# Minibinder variants against a MarR family transcriptional regulator

Target, a MarR family transcriptional regulator: MSDTDAGDDGAAALLLSSQICFAVYSAAHAFNRIYKPLLDRLGLTYPQYLVLLLLWEQDGQTMKSLGQRLYLDSGTLTPLLKRLEAAGLVHRARDSQDERLMRISLTEAGAALRERAMPFPNEIVCASGQPADRLIALRDEILALRDSLHASAAPDRGAA

Starting binder: SEEEREFNLRRLRQNEELMENLKKIYEKQLAKASGAEKEEVLKDAEASFAFMGKHKEKTKKKLQ

The two are predicted to dock like this:
Amino acid sequence: MSDTDAGDDGAAALLLSSQICFAVYSAAHAFNRIYKPLLDRLGLTYPQYLVLLLLWEQDGQTMKSLGQRLYLDSGTLTPLLKRLEAAGLVHRARDSQDERLMRISLTEAGAALRERAMPFPNEIVCASGQPADRLIALRDEILALRDSLHASAAPDRGAA
Amino acid sequence: SEEEREFNLRRLRQNEELMENLKKIYEKQLAKASGAEKEEVLKDAEASFAFMGKHKEKTKKKLQ
Repeated sequence: MSDTDAGDDGAAALLLSSQICFAVYSAAHAFNRIYKPLLDRLGLTYPQYLVLLLLWEQDGQTMKSLGQRLYLDSGTLTPLLKRLEAAGLVHRARDSQDERLMRISLTEAGAALRERAMPFPNEIVCASGQPADRLIALRDEILALRDSLHASAAPDRGAA
Repeated sequence: SEEEREFNLRRLRQNEELMENLKKIYEKQLAKASGAEKEEVLKDAEASFAFMGKHKEKTKKKLQ
């Protein structure tokens, strides 16, 4: 394979700093670093926190629902939930009406952590260095991009 | 620049509001807590206010 390095404008298009995917990727890592001291107080990793956020919204969700909402496959989600269960924060049980479904519910300890997390939105907004209205606008733009990318990756619907 | 200065002034005002919200959250938690529970709330509050104070100072320095 032959590449031309000198004077090739195509090489500029492949600079890491030009990649929107890397901008999103590195911003996510920066969020993780900011969240770490907050989550250490609760004994949580960031993915565990995301699971708890979903369960605090709606307890008793299925593994499938959690995986879909977090964009995680079962190979990643199962060890995460096992660690939460071992920490006494959730219970995993088969659904009473459909034993193929695994349901995840909060323990009393897991529900109680919600109160301790209540200050986090204020702390994160402060640490972000951004006015709240700009964070909201940015979130909405990123979600729109995510949805467009997800739609592009979806199977062709013409199969009927 | 004037845009950068306005941006940082908005951040400073917002940080004051965020601090006030934080005080209200912990006052409510302290009112409900007893014994060892109160001690944990106080430790959480101390950590939160230290974290917030650090970031408020960074914004203030950018305006100077």

All structures and effects described here are computed predictions, not experimental measurements.

## Trial 1: L22→V

L22→V, in binder helix 1, is predicted to boost binding. Valine keeps leucine's contact with target P119 and also meets target N122, which gains a hydrogen bond from binder N21. The shorter side chain may let the helix settle better here, although binder F7 loses target Q130. The replacement is carried forward.

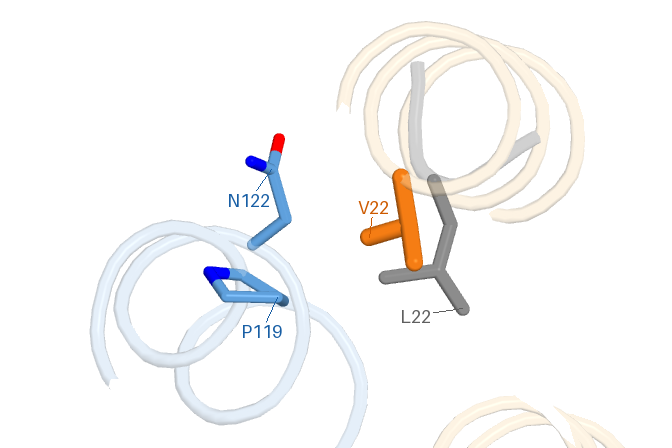
L22→V with target P119 and N122, showing the old side chain in gray, the new one in orange and target residues in blue. Here and below, any dashes link polar atoms that lie close in one sampled model; the discussion ignores those that don't recur across predictions.

## Trial 2: L18→W

Predicted binding diminishes with L18→W in helix 1. Tryptophan touches target N122, V125 and C126, as leucine does, and reaches A132. However, hydrogen bonds disappear between binder Q14 and the target Q130 backbone, and between binder S48 and target R41. The bulky ring may shift the binder, and L18 stays.

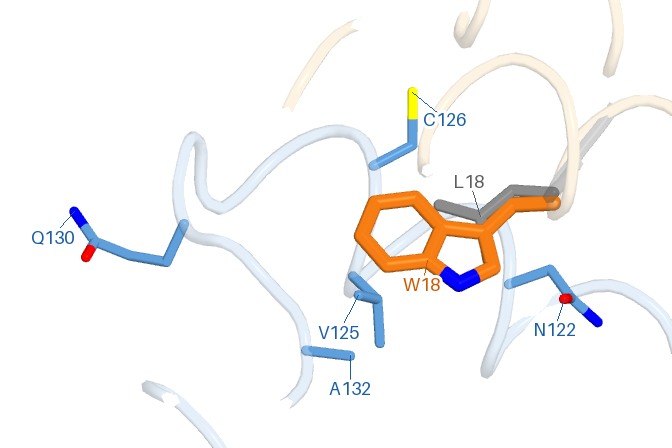
L18→W with target N122, V125, C126, Q130 and A132.

## Trial 3: S48→E

S48→E, in helix 2, is predicted to diminish binding greatly. Serine hydrogen-bonds to target R41 and E123, whereas the glutamate variant cannot be placed reliably. A longer, negative side chain probably fits poorly so near target E123. Serine is retained.

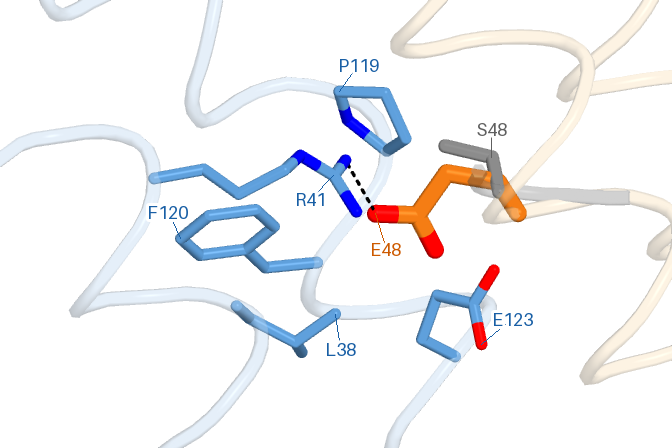
S48→E with target L38, R41, P119, F120 and E123.

## Trial 4: R10→K

With R10→K in helix 1, predicted binding is essentially unchanged. Like arginine, lysine rests against target P131 and forms a salt bridge with target D133, suggesting that either positive residue serves. Binder S48 loses its hydrogen bond to target R41 at no evident cost. The best design so far keeps R10.

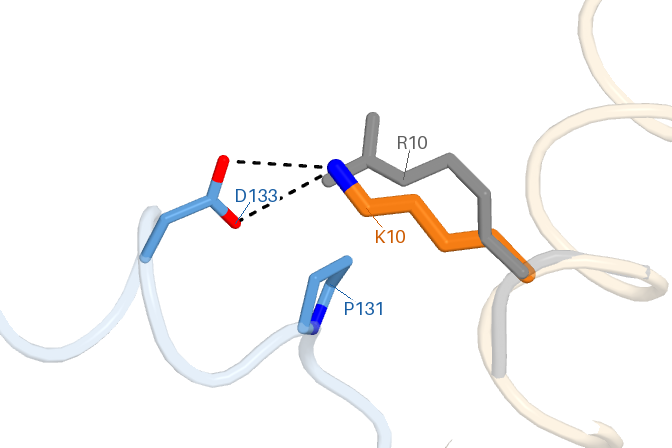
R10→K with target P131 and D133.

## Trial 5: R11→W

R11→W, in helix 1, has little effect on predicted binding. Tryptophan still touches G129 in the target's loop, but gives up arginine's hydrogen bond to that backbone and its contact with target P131. Binder H55 also parts from target C126. The contacts do not explain why these losses are tolerated, and the replacement is not kept.

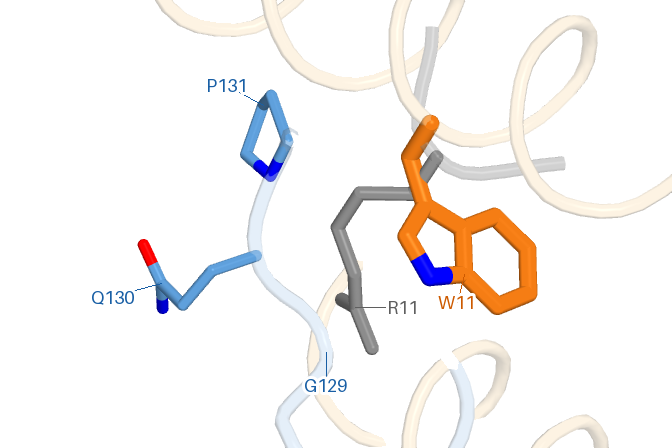
R11→W with target G129, Q130 and P131.

## Trial 6: K32→D

The charge reversal K32→D, in helix 1, is predicted to leave binding about the same. Lysine only grazes target E115, and aspartate makes no lasting target contact, so the position appears peripheral. K32 stays.

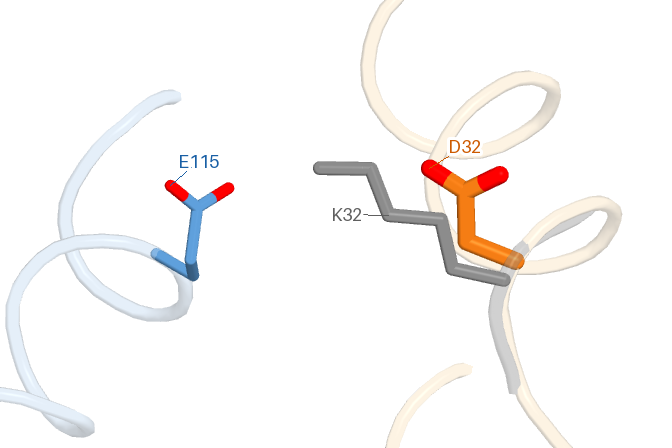
K32→D with target E115.

## Trial 7: N15→Q

A boost in binding is predicted for N15→Q in helix 1. Asparagine hardly reaches target C126, while glutamine lies against it and hydrogen-bonds to its backbone. The extra methylene likely supplies the needed reach, outweighing the lost bond between binder Q14 and the target Q130 backbone. Q15 joins V22 in the best design so far.

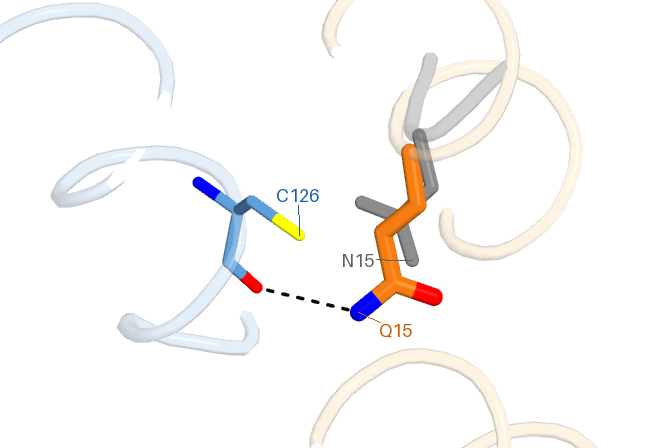
N15→Q with target C126.

## Trial 8: F51→D

F51→D, in helix 2, sharply diminishes predicted binding. Phenylalanine nestles among target P37, L38, E123 and A127. Aspartate abandons this largely nonpolar packing and puts a negative charge near target E123, which probably repels it. Binder H55 loses target C126, though binder Q14 regains its bond to target Q130. The replacement is dropped.

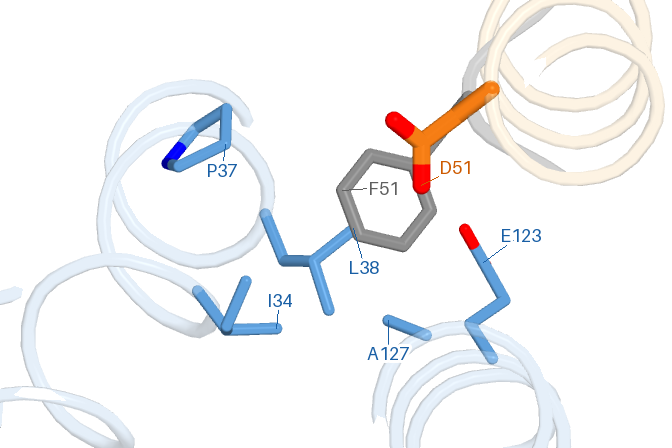
F51→D with target I34, P37, L38, E123 and A127.

## Trial 9: F51→I

F51→I is predicted to diminish binding greatly. Of phenylalanine's target partners, isoleucine keeps only P37. Since no charge is introduced, hydrophobicity alone seems insufficient: the site apparently needs the ring's reach to span target L38, E123 and A127 as well. F51 remains.

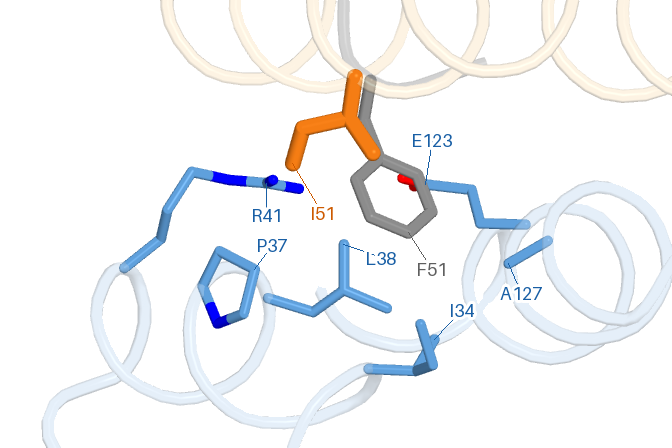
F51→I with target I34, P37, L38, R41, E123 and A127.

## Trial 10: K32→E

Predicted binding holds roughly steady with K32→E. Lysine's faint contact with target E115 disappears, and glutamate finds no stable partner. Together with the aspartate variant, this suggests that charge matters little here. The replacement is not adopted.

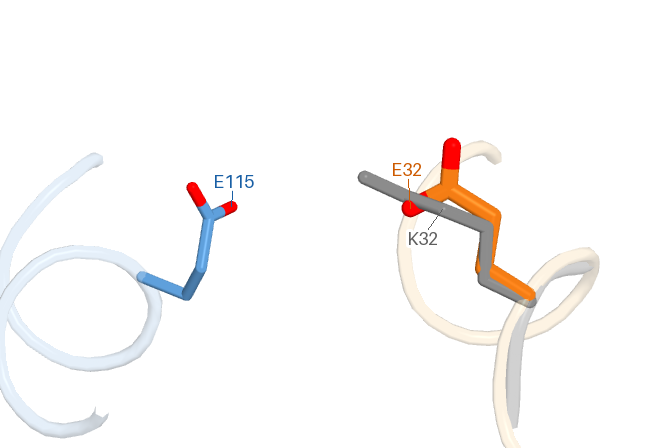
K32→E with target E115.

## Trial 11: Q14→R, L18→F and V22→T

Together, Q14→R, L18→F and V22→T in helix 1 are predicted to diminish binding. Arginine keeps target P131 but loses glutamine's packing and backbone hydrogen bond at target A132. Phenylalanine holds target V125 and C126 but not N122, and threonine only brushes valine's partners, target P119 and N122. Binder N21 also loses its bond to target N122, and binder H55 its contact with target C126. No single replacement can be blamed, and none is kept.

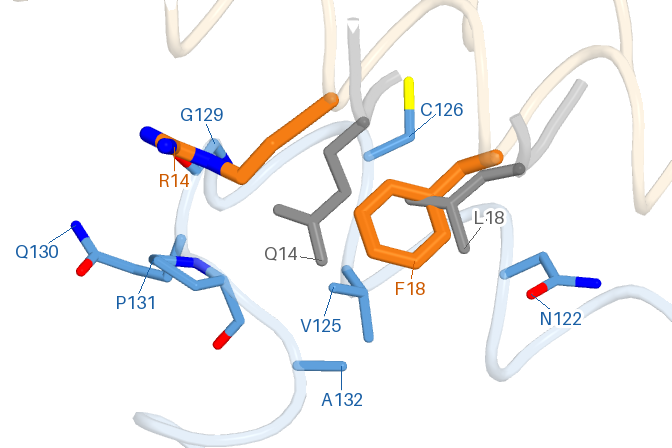
L18→F and Q14→R with target N122, V125, C126, P131 and A132.

## Trial 12: M52→F

M52→F, in helix 2, diminishes predicted binding. Phenylalanine preserves methionine's contacts with target E123 and C126 and adds N122, so the contacts alone do not account for the decline. A flexible chain may fit this surface better than a rigid ring. M52 stays.

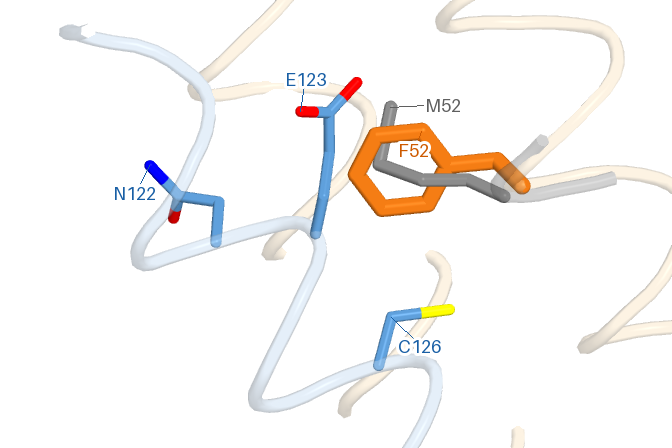
M52→F with target N122, E123 and C126.

## Trial 13: V22→N

No appreciable change in binding is predicted for V22→N. Asparagine touches target P119 and N122 as valine does, adding hydrogen bonds to the P119 backbone and to N122. Binder Q14 regains its bond to target Q130, but binder N21 loses its own to target N122. That loss and the cost of burying a polar group may cancel the gains. Valine is retained.

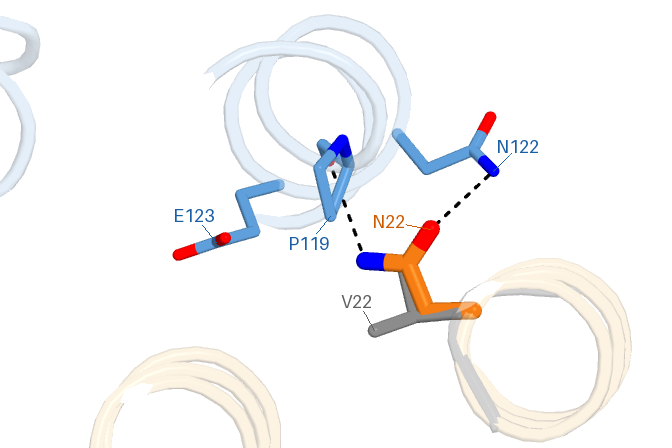
V22→N with target P119, N122 and E123.

## Trial 14: L18→S, Q29→F and D44→Y

Combining L18→S and Q29→F in helix 1 with D44→Y in helix 2 is predicted to diminish binding. Serine keeps target N122 but no longer reaches V125 or C126. Phenylalanine trades glutamine's hydrogen bond to the target E115 backbone for contact with E115 and M118. Tyrosine leans on target R116 without aspartate's salt bridge.

Elsewhere, binder Q14 and N21 gain contact with target V125 and N122 respectively, while binder E40 loses its packing against target R116. Each replacement sacrifices a plausibly useful interaction, but their effects cannot be separated. All are dropped.

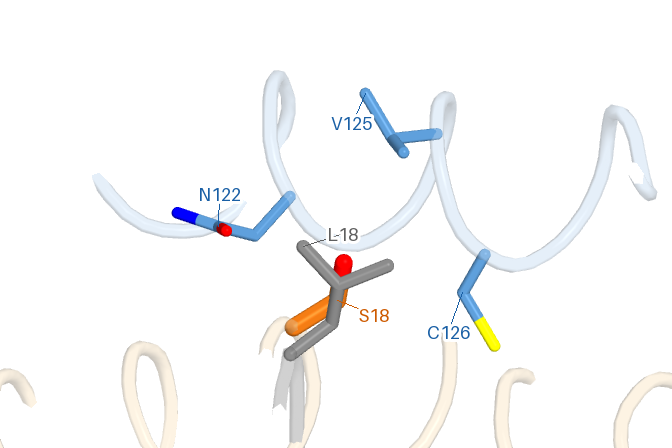
L18→S with target N122, V125 and C126.

## Trial 15: S48→K

Predicted binding diminishes steeply with S48→K. Lysine touches target F120 and E123, but forfeits serine's hydrogen bonds and brings a positive charge near target R41. Binder D44 gains a salt bridge to target R41, and binder E40 loses its packing against target R116. Since glutamate also fares badly, this site probably favors a small, neutral hydrogen-bonding group. S48 stays.

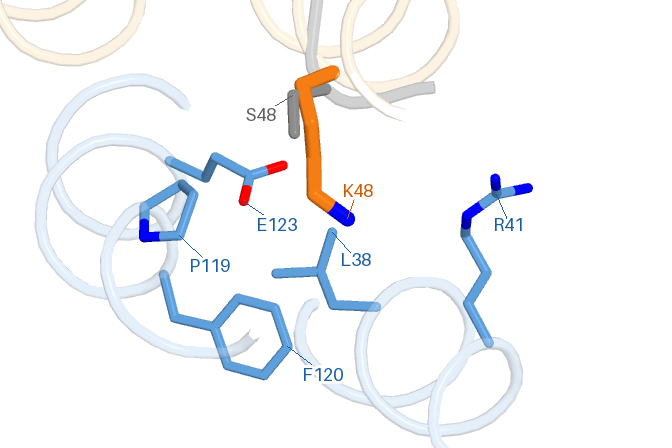
S48→K with target L38, R41, P119, F120 and E123.

## Trial 16: R10→K, R11→V and E40→I

R10→K and R11→V in helix 1, with E40→I in helix 2, are predicted to boost binding. Lysine keeps target P131 and forms a salt bridge to target D133, which binder R10 lacks in the best design so far. Valine gives up arginine's hydrogen bond to the target G129 backbone but fits against G129, Q130 and P131. Isoleucine stays against target R116 without glutamate's salt bridge, and binder Q14 recovers its bond to the target Q130 backbone.

A closer fit to the target's loop may explain the gain. R10→K alone was neutral in an earlier design, and no replacement can be credited individually. All three are carried forward.

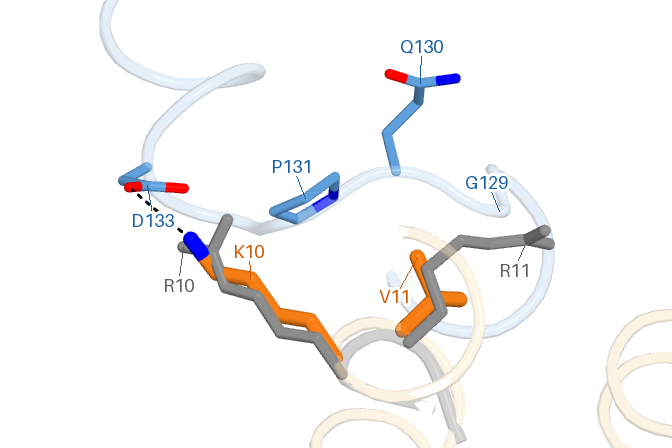
R11→V and R10→K with target G129, Q130, P131 and D133.

## The best design overall

The best design carries R10→K, R11→V, N15→Q, L22→V and E40→I, which together are predicted to boost binding greatly over the start.

Final binder: SEEEREFNLKVLRQQEELMENVKKIYEKQLAKASGAEKEIVLKDAEASFAFMGKHKEKTKKKLQ

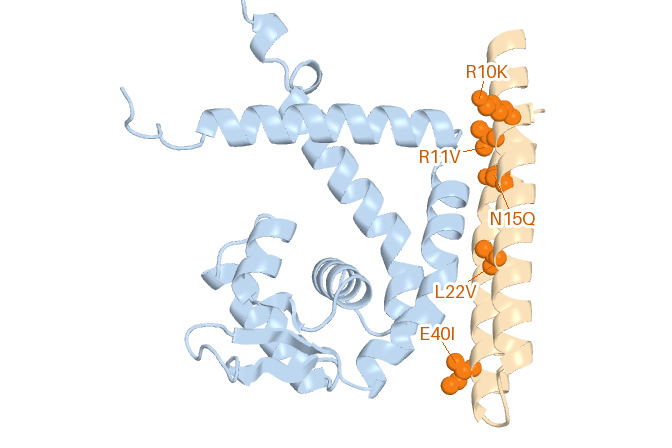
The final complex, with the target in pale blue, the binder in pale orange and side chains that differ from the start as orange spheres.

## What this target wants from a binder

The predictions are most sensitive at binder positions 48 and 51 in helix 2. They favor a small, neutral serine at 48 between target R41 and E123, and an aromatic ring at 51 spanning target P37, L38, E123 and A127. At 52, they prefer methionine to phenylalanine.

In helix 1, they favor glutamine at 15 to reach the target C126 backbone, leucine at 18 across target N122, V125 and C126, and valine or asparagine at 22. The best design meets the target's loop and the adjoining helix with lysine at 10, valine at 11 and a backbone-bonding glutamine at 14, though their separate contributions are uncertain. Position 32 tolerates either charge.

The predictions argue against long, charged side chains at 48, smaller or acidic ones at 51, and tryptophan at 18. Extra contacts from bulkier residues, as at 18 and 52, do not by themselves improve predicted binding.